# Mutating a nanobody against an Enterococcus phosphoesterase

The target, an Enterococcus phosphoesterase or one domain of it: MKALIVSDSHGATEELQLLRQRYEGIVDVMLHCGDSELPEDHPALQGFQVVNGNRDLYGSTFQEEYLNEIKGTTIYMVHGHWHGIKYSFKKVANRAKELNATIVCFGHSHVREASMVDQVLCINPGSFRFPKRYLEKSYVILTCDEHTNIVRFYDEKHKEINKFEISK

The starting binder, a nanobody (VHH) of 118 residues: QVQLVESGGGLVQAGGSLRLSCVVSGSTYNVLISGWYRQAPGKQRELVAAITSGGSTRYVDSVKGRFTISKDNAKKTVYLQMNSLKPEDTADYFCNLVLQSRRLEVVWGQGTQVTVSS

The predicted pose of the binder on its target:
């Protein structure tokens, strides 16, 4: 399974549309962890599974949580603004375990990170527009095979900037 | 309001079989996943089996080849066929549903006890 994961694009419309075009047909799923600040039917979001963030328009119809199984991997996605993710990933990891997911993706903090918490792979792709702590705007390509999960962070120029690899 | 009622538990000898049923009542919308979990005394609740709306199944390693999860949408029932039962399968068995609205709702049943003796 291969997934594109992006978050907190905050109206970076053209950049998001180019990102979609680059990976559409290459990855199994395209995930946006919220704060796109775009309407639900916007062309740049076409093909993405999108969750609601705290900066998205009041009254939007984005789902608050996303869950799916893709090629044997169950992924949970939420923006994280109600889950204290700036302090701990335990709440989102516990929610993922409740939902029988081994991977959780979220955003909100604009700080890219990948780590294992309570046997759940926790992924924040960072912000595609307004990164915090680090200088790079970023997104993730997640690769899951039978033995390994690999989280690759890329900058907006599509250069790999970091990698997190963990055995299953 | 959605309610789940498990049945089919009981006492069985090692090597025997049981079929658990989880009957769903109330209004259901977008059921994404149905699951069976178990909890032995003093242990944490663990996944046993799950089935997605599309029919994909997942099992914990210790039950693969012995247990089968299935569903009957017309009867609003989720089943767990348990074959070749072992004493370590002794636990309270719970079904759940994961429902999609704007949020994911998890609904649990009350549980049914399975005891496997040798």

Residues are numbered sequentially along each chain, not by an antibody scheme. The site includes strand residues Leu67, Thr74 and Tyr76 of the target, a helix carrying Arg95 to Leu99, and the loop residue Asn100 that follows it.

At the start, the binder's third complementarity-determining region (CDR3) makes most of the contacts. Its Arg102 and Arg103 engage the stretch around target Glu64, while Val98 and Leu104 rest against target Leu99. Binder Ile33 in CDR1 meets target Leu67, and framework Leu47 and CDR2 Arg58 reach target Asn100.

Every structure and every effect on binding here is computed from a prediction of the interface, not measured. Each variant is made from, and compared with, the best design so far, called the template.

## Position 58 in CDR2 and the CDR3 loop

The first variant combines p.Tyr29Leu in CDR1 with p.Gly54Ser and p.Arg58Leu in CDR2, and is predicted to bind more weakly. Binder Tyr29 and Gly54 have no stable contacts, whereas Arg58 hydrogen-bonds to target Thr74 and the backbone of Asn100. The variant cannot be placed reliably on the target. Position 58 is the natural suspect, though this combination cannot establish that.

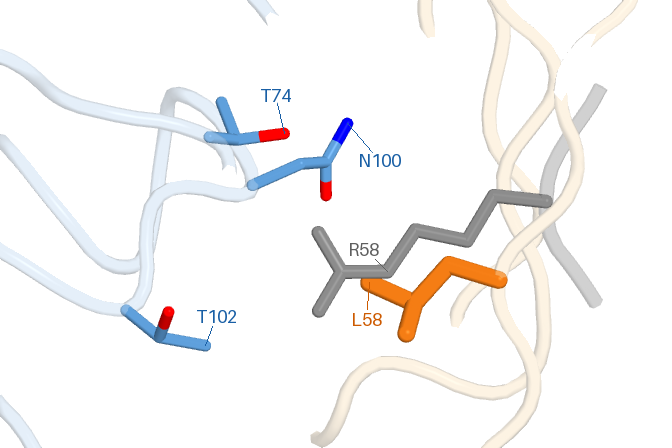
Binder p.Arg58Leu, with the old side chain in gray, the new one in orange, and target Thr74, Asn100 and Thr102 in blue. These views use one predicted model apiece and draw its polar contacts as dashes; some don't hold up in repeat predictions, and the text doesn't count them.

Made alone, p.Arg58Leu also gives a predicted loss. Again no dependable pose emerges. A leucine side chain cannot donate hydrogen bonds, which suggests that the starting arrangement relies on those from arginine. The starting design remains the template.

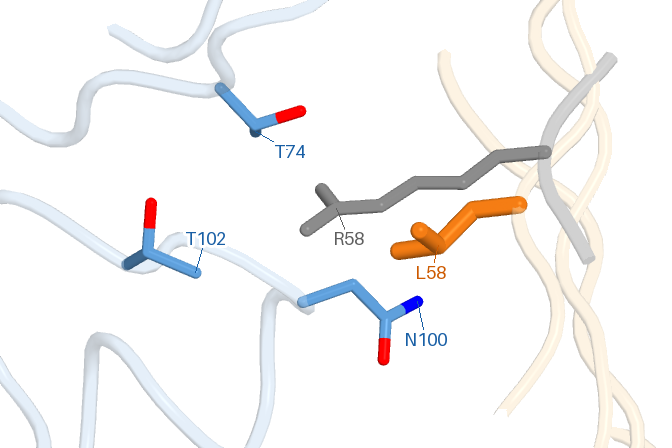
The single mutation p.Arg58Leu beside target Thr74, Asn100 and Thr102.

With p.Arg58Ser joined by p.Gln100Arg and p.Arg102Tyr in CDR3, predicted affinity rises. Binder Ser58 gives up the arginine's hydrogen bonds and only grazes target Gly72. Binder Arg100 brushes target Gln63 and Glu65, as the glutamine did, and now Leu67 too. Binder Tyr102 has no stable contact, where arginine had a salt bridge with target Glu64 and hydrogen bonds to the backbone of Ser60, Phe62, Glu64 and Glu65.

Elsewhere, binder Ile33 moves from target Leu67 to Asn100, and framework Tyr37 settles against target Lys97 and bonds to its backbone. Binder Arg103 leaves target Glu64, and Leu104 loses a backbone hydrogen bond to target Glu65. The nanobody seems to reseat itself toward the end of the helix, although no single mutation can be credited. All three are carried forward.

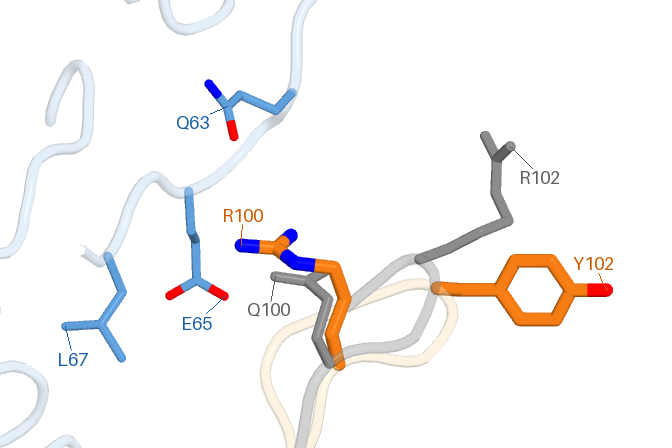
p.Arg102Tyr and p.Gln100Arg near target Gln63, Glu65 and Leu67, with the old binder laid onto the new pose.

## Around target Leu99 and Asn100

Together, p.Ile33Glu in CDR1, p.Ser56Thr in CDR2 and p.Val98Tyr in CDR3 give a large predicted loss. In the template, Ile33 lies against target Asn100, Ser56 hydrogen-bonds to target Glu69, and Val98 meets target Leu99. The variant has no reliable pose. Burying a carboxylate or crowding in an aromatic ring could each be responsible.

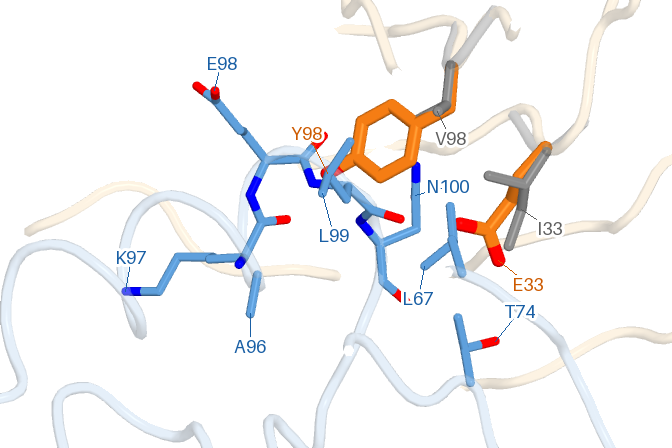
p.Ile33Glu and p.Val98Tyr overlaid on the template pose, near target Leu67, Leu99 and Asn100.

The p.Asn96Val variant, altered at the base of CDR3, is predicted to bind far more weakly. Binder Asn96 hydrogen-bonds to both target Asn100 and the backbone of target Glu98. Valine is similar in size but has no polar group, and the complex no longer takes a well-defined shape. The amide probably anchors the binder at the end of the helix.

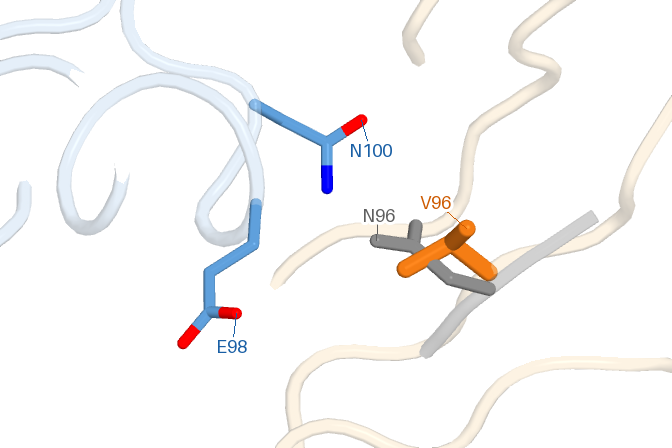
p.Asn96Val overlaid on the template pose, with target Glu98 and Asn100.

In CDR1, p.Ile33Ser brings a predicted gain. Where isoleucine simply leaned on target Asn100, serine forms a hydrogen bond to it. Binder Thr52 also gains a hydrogen bond to target Glu69, and binder Arg100 gains one to the backbone of target Leu67. In exchange, binder Tyr37 and Leu47 stop packing against Asn100, and Tyr37 loses its bond to that residue's backbone. A small hydroxyl side chain plausibly suits the target's amide better and lets neighboring loops settle. This variant becomes the template.

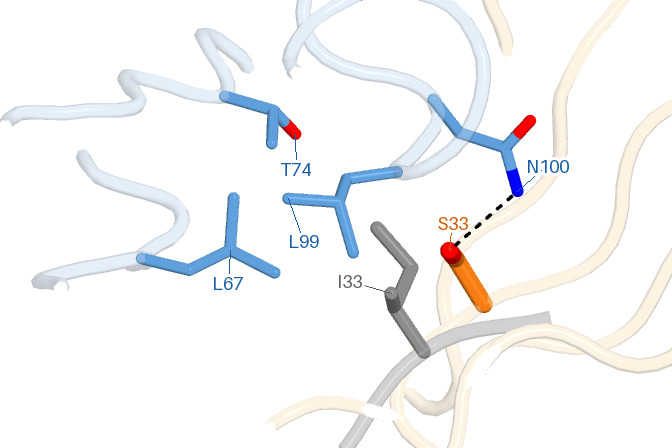
p.Ile33Ser among target Leu67, Thr74, Leu99 and Asn100.

Combining p.Ser33Asp and p.Gly35Arg in CDR1 with p.Leu104Ile in CDR3 makes predicted binding much weaker. The template's Ser33 bonds to target Asn100, and Gly35 just reaches the same residue. Binder Leu104 nestles against target Glu65, Leu67 and Leu99, with a backbone hydrogen bond to Arg95. With no trustworthy pose for the variant, the effect of new charges near Asn100 cannot be separated from that of altered branching at position 104.

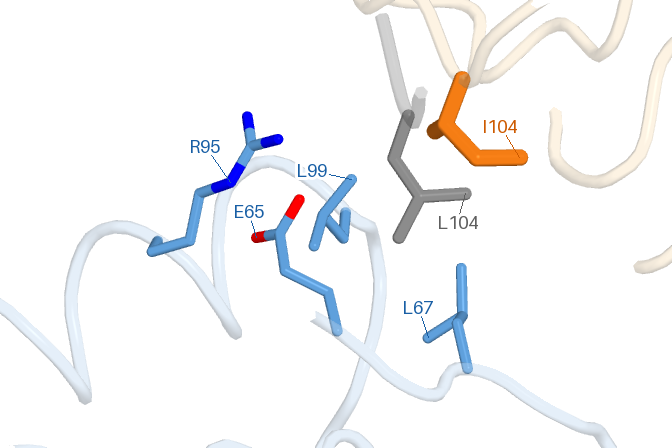
p.Leu104Ile overlaid on the template pose, with target Glu65, Leu67, Arg95 and Leu99.

With p.Ala50Asn in CDR2, predicted affinity falls sharply. The asparagine keeps alanine's packing against target Asn100 and even adds a hydrogen bond to it. However, binder Asn96 loses its own bond to Asn100, and binder Thr52 loses its bond to target Glu69. The larger side chain appears to compete for a partner that is already well served, so a new hydrogen bond has to be weighed against those it displaces.

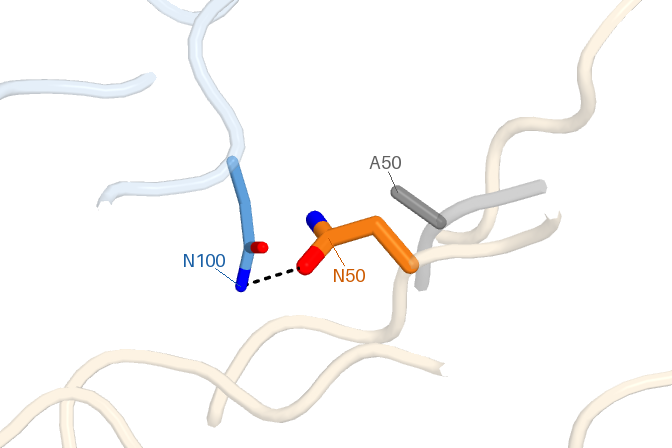
p.Ala50Asn next to target Asn100.

A variant carrying p.Ser33Gly, p.Ser56Gly and p.Val98Arg shows a large predicted loss and cannot be positioned with confidence. The glycines remove the hydroxyls that bond to target Asn100 and Glu69, while arginine brings a long, charged side chain to the spot facing target Leu99. Any of these could contribute.

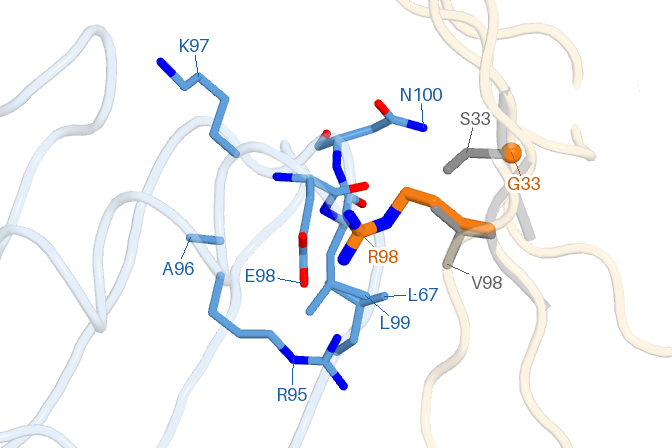
p.Val98Arg and p.Ser33Gly overlaid on the template pose, near target Leu67 and Arg95 to Asn100.

## CDR2 near target Thr102

The p.Ser58Leu variant is predicted to bind more tightly. Binder Ser58 has no lasting contact in the template, whereas leucine reaches target Thr102 and packs against it. Leu58 is carried forward.

Leucine at this same position gives a predicted loss in the starting design. There it replaces a hydrogen-bonding arginine; here it replaces an idle serine in an interface that has since rearranged. Its value seems to depend both on what it displaces and on how the binder sits.

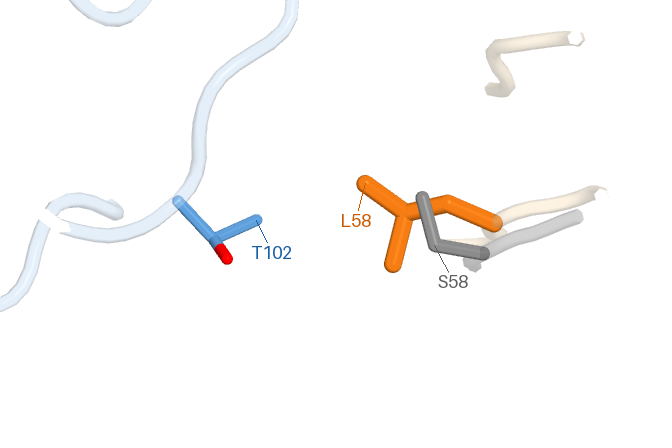
p.Ser58Leu beside target Thr102.

## The base of CDR3

Predicted affinity drops steeply when p.Gly35Asp, p.Asn96Thr and p.Val98Phe are made together. In the template, these positions face target Glu98, Leu99 and Asn100, and the variant finds no convincing fit there. It adds a charge at position 35, removes the amide at 96 and enlarges 98, so the cause remains unresolved.

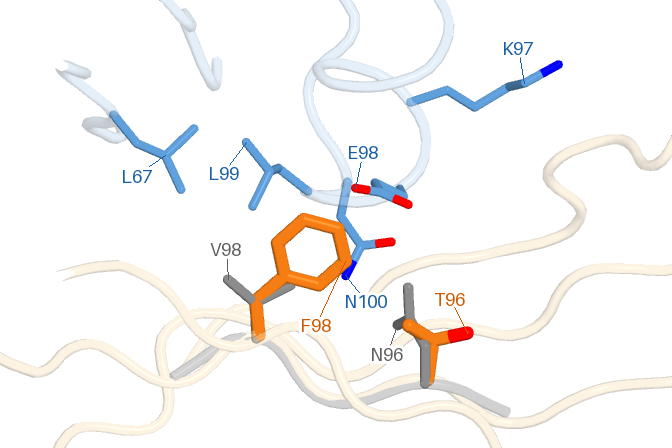
p.Val98Phe and p.Asn96Thr overlaid on the template pose, with target Leu67 and Lys97 to Asn100.

The combination of p.Ser34His, p.Asn96Leu and p.Leu104Met is predicted to bind far more weakly, and its pose is uncertain. Binder Ser34 only skims target Asn100, while Leu104 supplies nonpolar contact with target Leu67 and Leu99. Leucine at 96 cannot make the amide's hydrogen bonds, which echoes the valine result, but the other mutations may matter too.

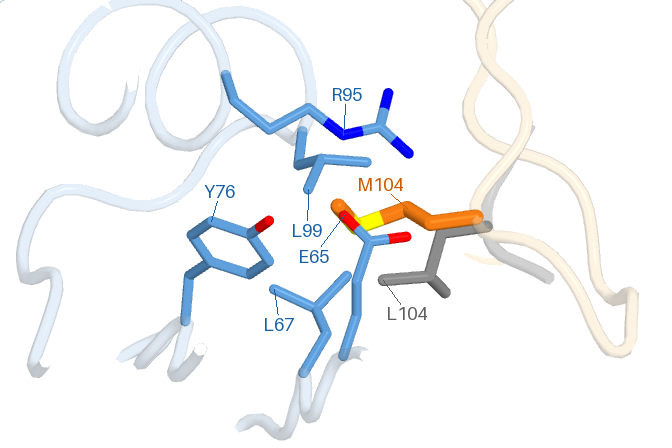
p.Leu104Met overlaid on the template pose, among target Glu65, Leu67, Tyr76, Arg95 and Leu99.

On its own, p.Val98His causes a large predicted loss. Valine offers target Leu99 a compact, nonpolar surface; with the bigger and more polar histidine, no reliable complex is modelled. This suggests a tight space at binder position 98, consistent with the combinations that put tyrosine, arginine or phenylalanine there.

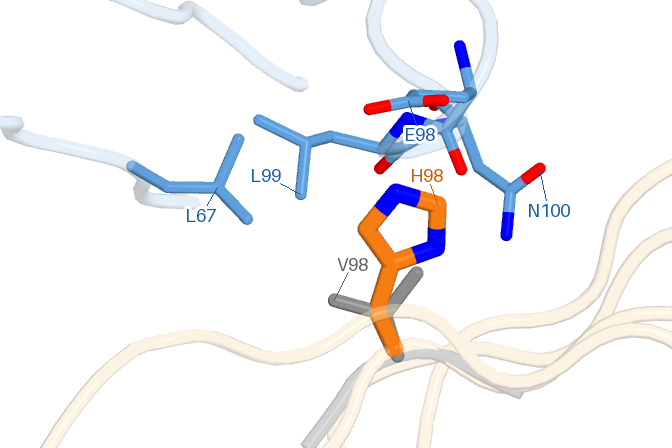
p.Val98His overlaid on the template pose, near target Leu67, Glu98, Leu99 and Asn100.

For p.Asn96Lys, predicted binding is much weaker. Lysine might look like a partner for target Glu98, but the template's asparagine bonds to that residue's backbone, as well as to target Asn100. The variant has no settled pose. Since valine also gives a predicted loss here, the position probably needs both the short reach and the bonding geometry of asparagine.

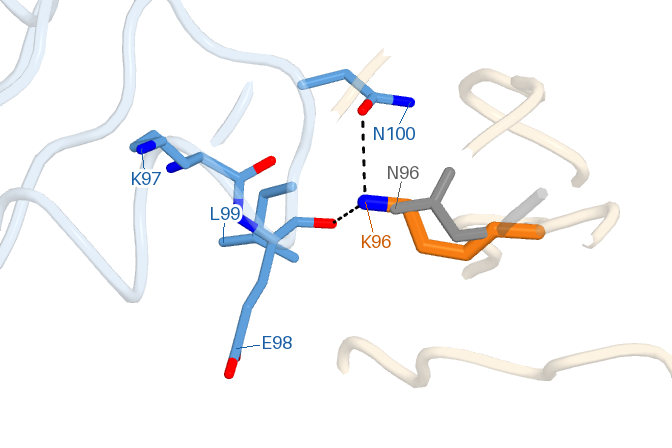
p.Asn96Lys with target Lys97, Glu98, Leu99 and Asn100.

## Along CDR1

The mutation p.Val31Ala leaves predicted affinity essentially unchanged. Neither side chain makes a persistent contact with the target, so trimming this one appears to cost little and add little. The template keeps Val31.

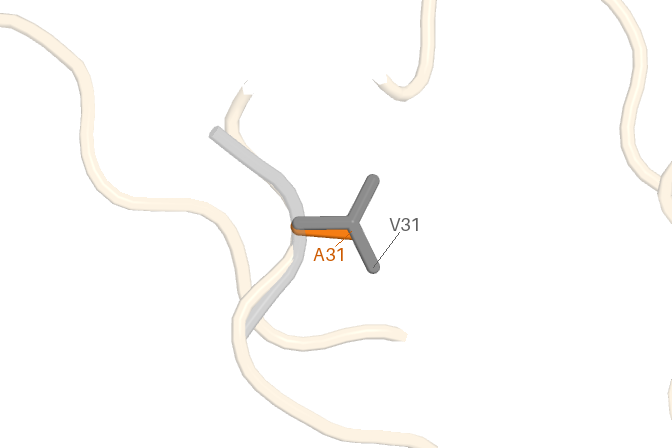
p.Val31Ala, with no target residue close enough to be drawn.

With p.Gly35Gln, the nanobody is predicted to bind far more weakly. Binder Gly35 makes only glancing contact with target Asn100, yet the glutamine variant cannot be placed reliably. Glycine may be valuable for the room it leaves, a reading that also fits the combinations containing arginine or aspartate here.

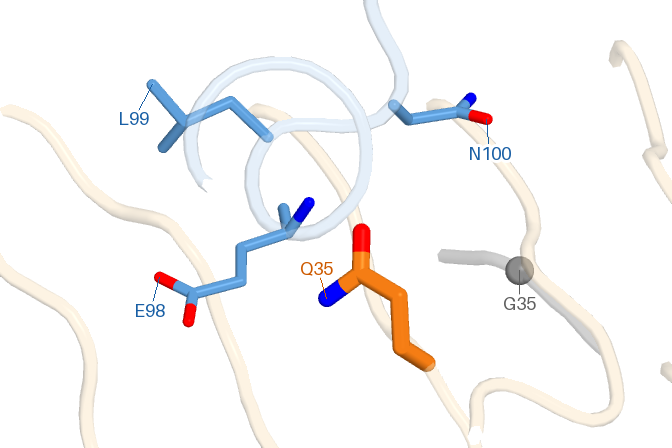
p.Gly35Gln near target Glu98, Leu99 and Asn100.

Introducing p.Ser33Ile, p.Ser56Gly and p.Tyr102Gly together produces a large predicted loss, with no dependable pose. Both serines' hydroxyls are removed, and with them the means of bonding to target Asn100 and Glu69. Binder Tyr102 has no regular partner, though glycine could loosen its loop. Earlier templates hold a pose with Ile33, so that reversion may not be the whole explanation.

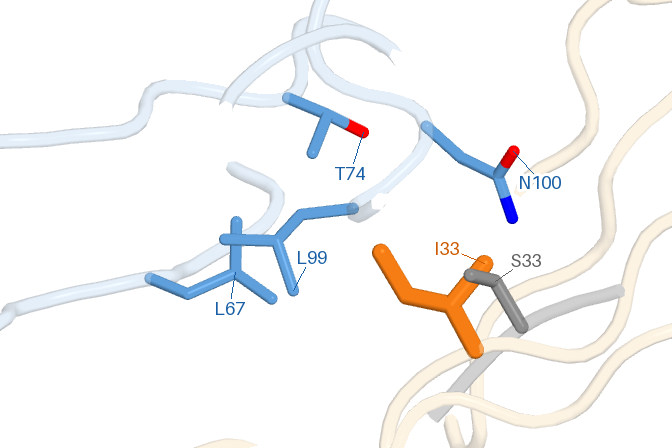
p.Ser33Ile among target Leu67, Thr74, Leu99 and Asn100.

After p.Ser34Arg, predicted affinity falls a long way. Serine and arginine alike make only faint contact with target Asn100, so the local contacts do not explain the result. Farther off, binder Leu47 loses a backbone hydrogen bond to target Gln119, and binder Val106 comes away from target Leu99. The bulky arginine may disturb the nanobody's own packing or its seating.

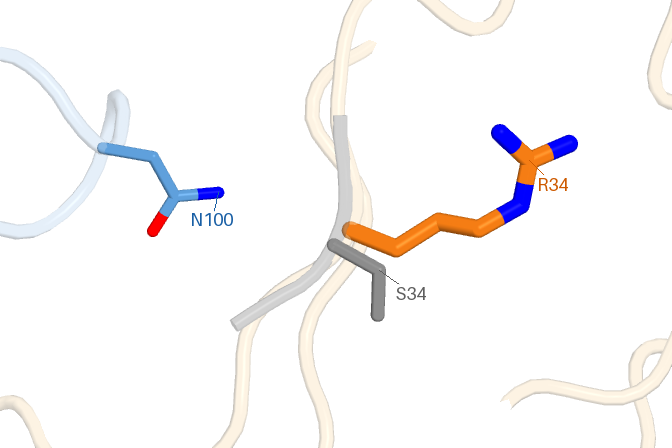
p.Ser34Arg beside target Asn100.

## The interface as a whole

The best design overall is the template produced by p.Ser58Leu. Relative to the start, it carries p.Ile33Ser, p.Arg58Leu, p.Gln100Arg and p.Arg102Tyr. It is predicted to bind far more tightly than the starting nanobody, although confidence in its modelled interface is only moderate.

Its sequence: QVQLVESGGGLVQAGGSLRLSCVVSGSTYNVLSSGWYRQAPGKQRELVAAITSGGSTLYVDSVKGRFTISKDNAKKTVYLQMNSLKPEDTADYFCNLVLRSYRLEVVWGQGTQVTVSS

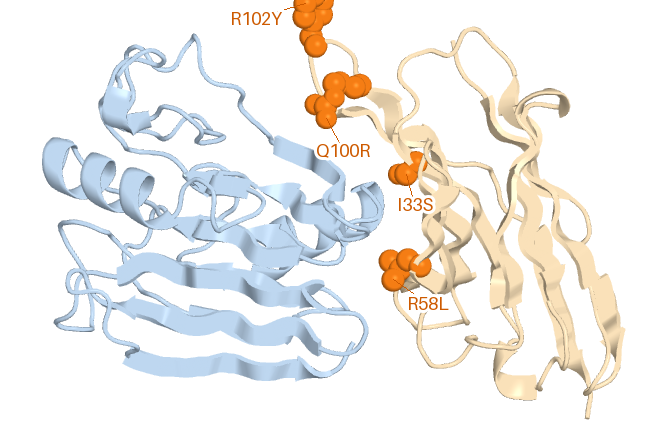
The whole final complex, with the target in pale blue, the binder in pale orange and the side chains that differ from the start as orange spheres.

The predictions favor a binder that surrounds target Asn100 with small, well-placed side chains. Binder Ser33 and Asn96 supply hydrogen bonds, as does framework Tyr37, while Ala50 packs alongside and Gly35 appears to leave room. Target Leu99 is best met by aliphatic residues: a compact Val98, accompanied by Leu104 and Val106. The binder's framework extends the contact along the helix, with Tyr37, Arg45 and Leu47 at target Lys97 and Trp108 at target Glu98.

Around this center, the favored design offers target Glu69 the hydroxyls of binder Thr52 and Ser56, and target Thr102 the nonpolar Leu58, while binder Arg100 bonds to the backbone of target Leu67. Of these outer positions, only 58 is tested by single mutations.

The predictions argue against replacing binder Asn96, and against adding bulk or charge at binder positions 34, 35, 50 and 98. They favor keeping the hydrogen-bond network around target Asn100 intact and adding contact at its edge, where a side chain is otherwise idle.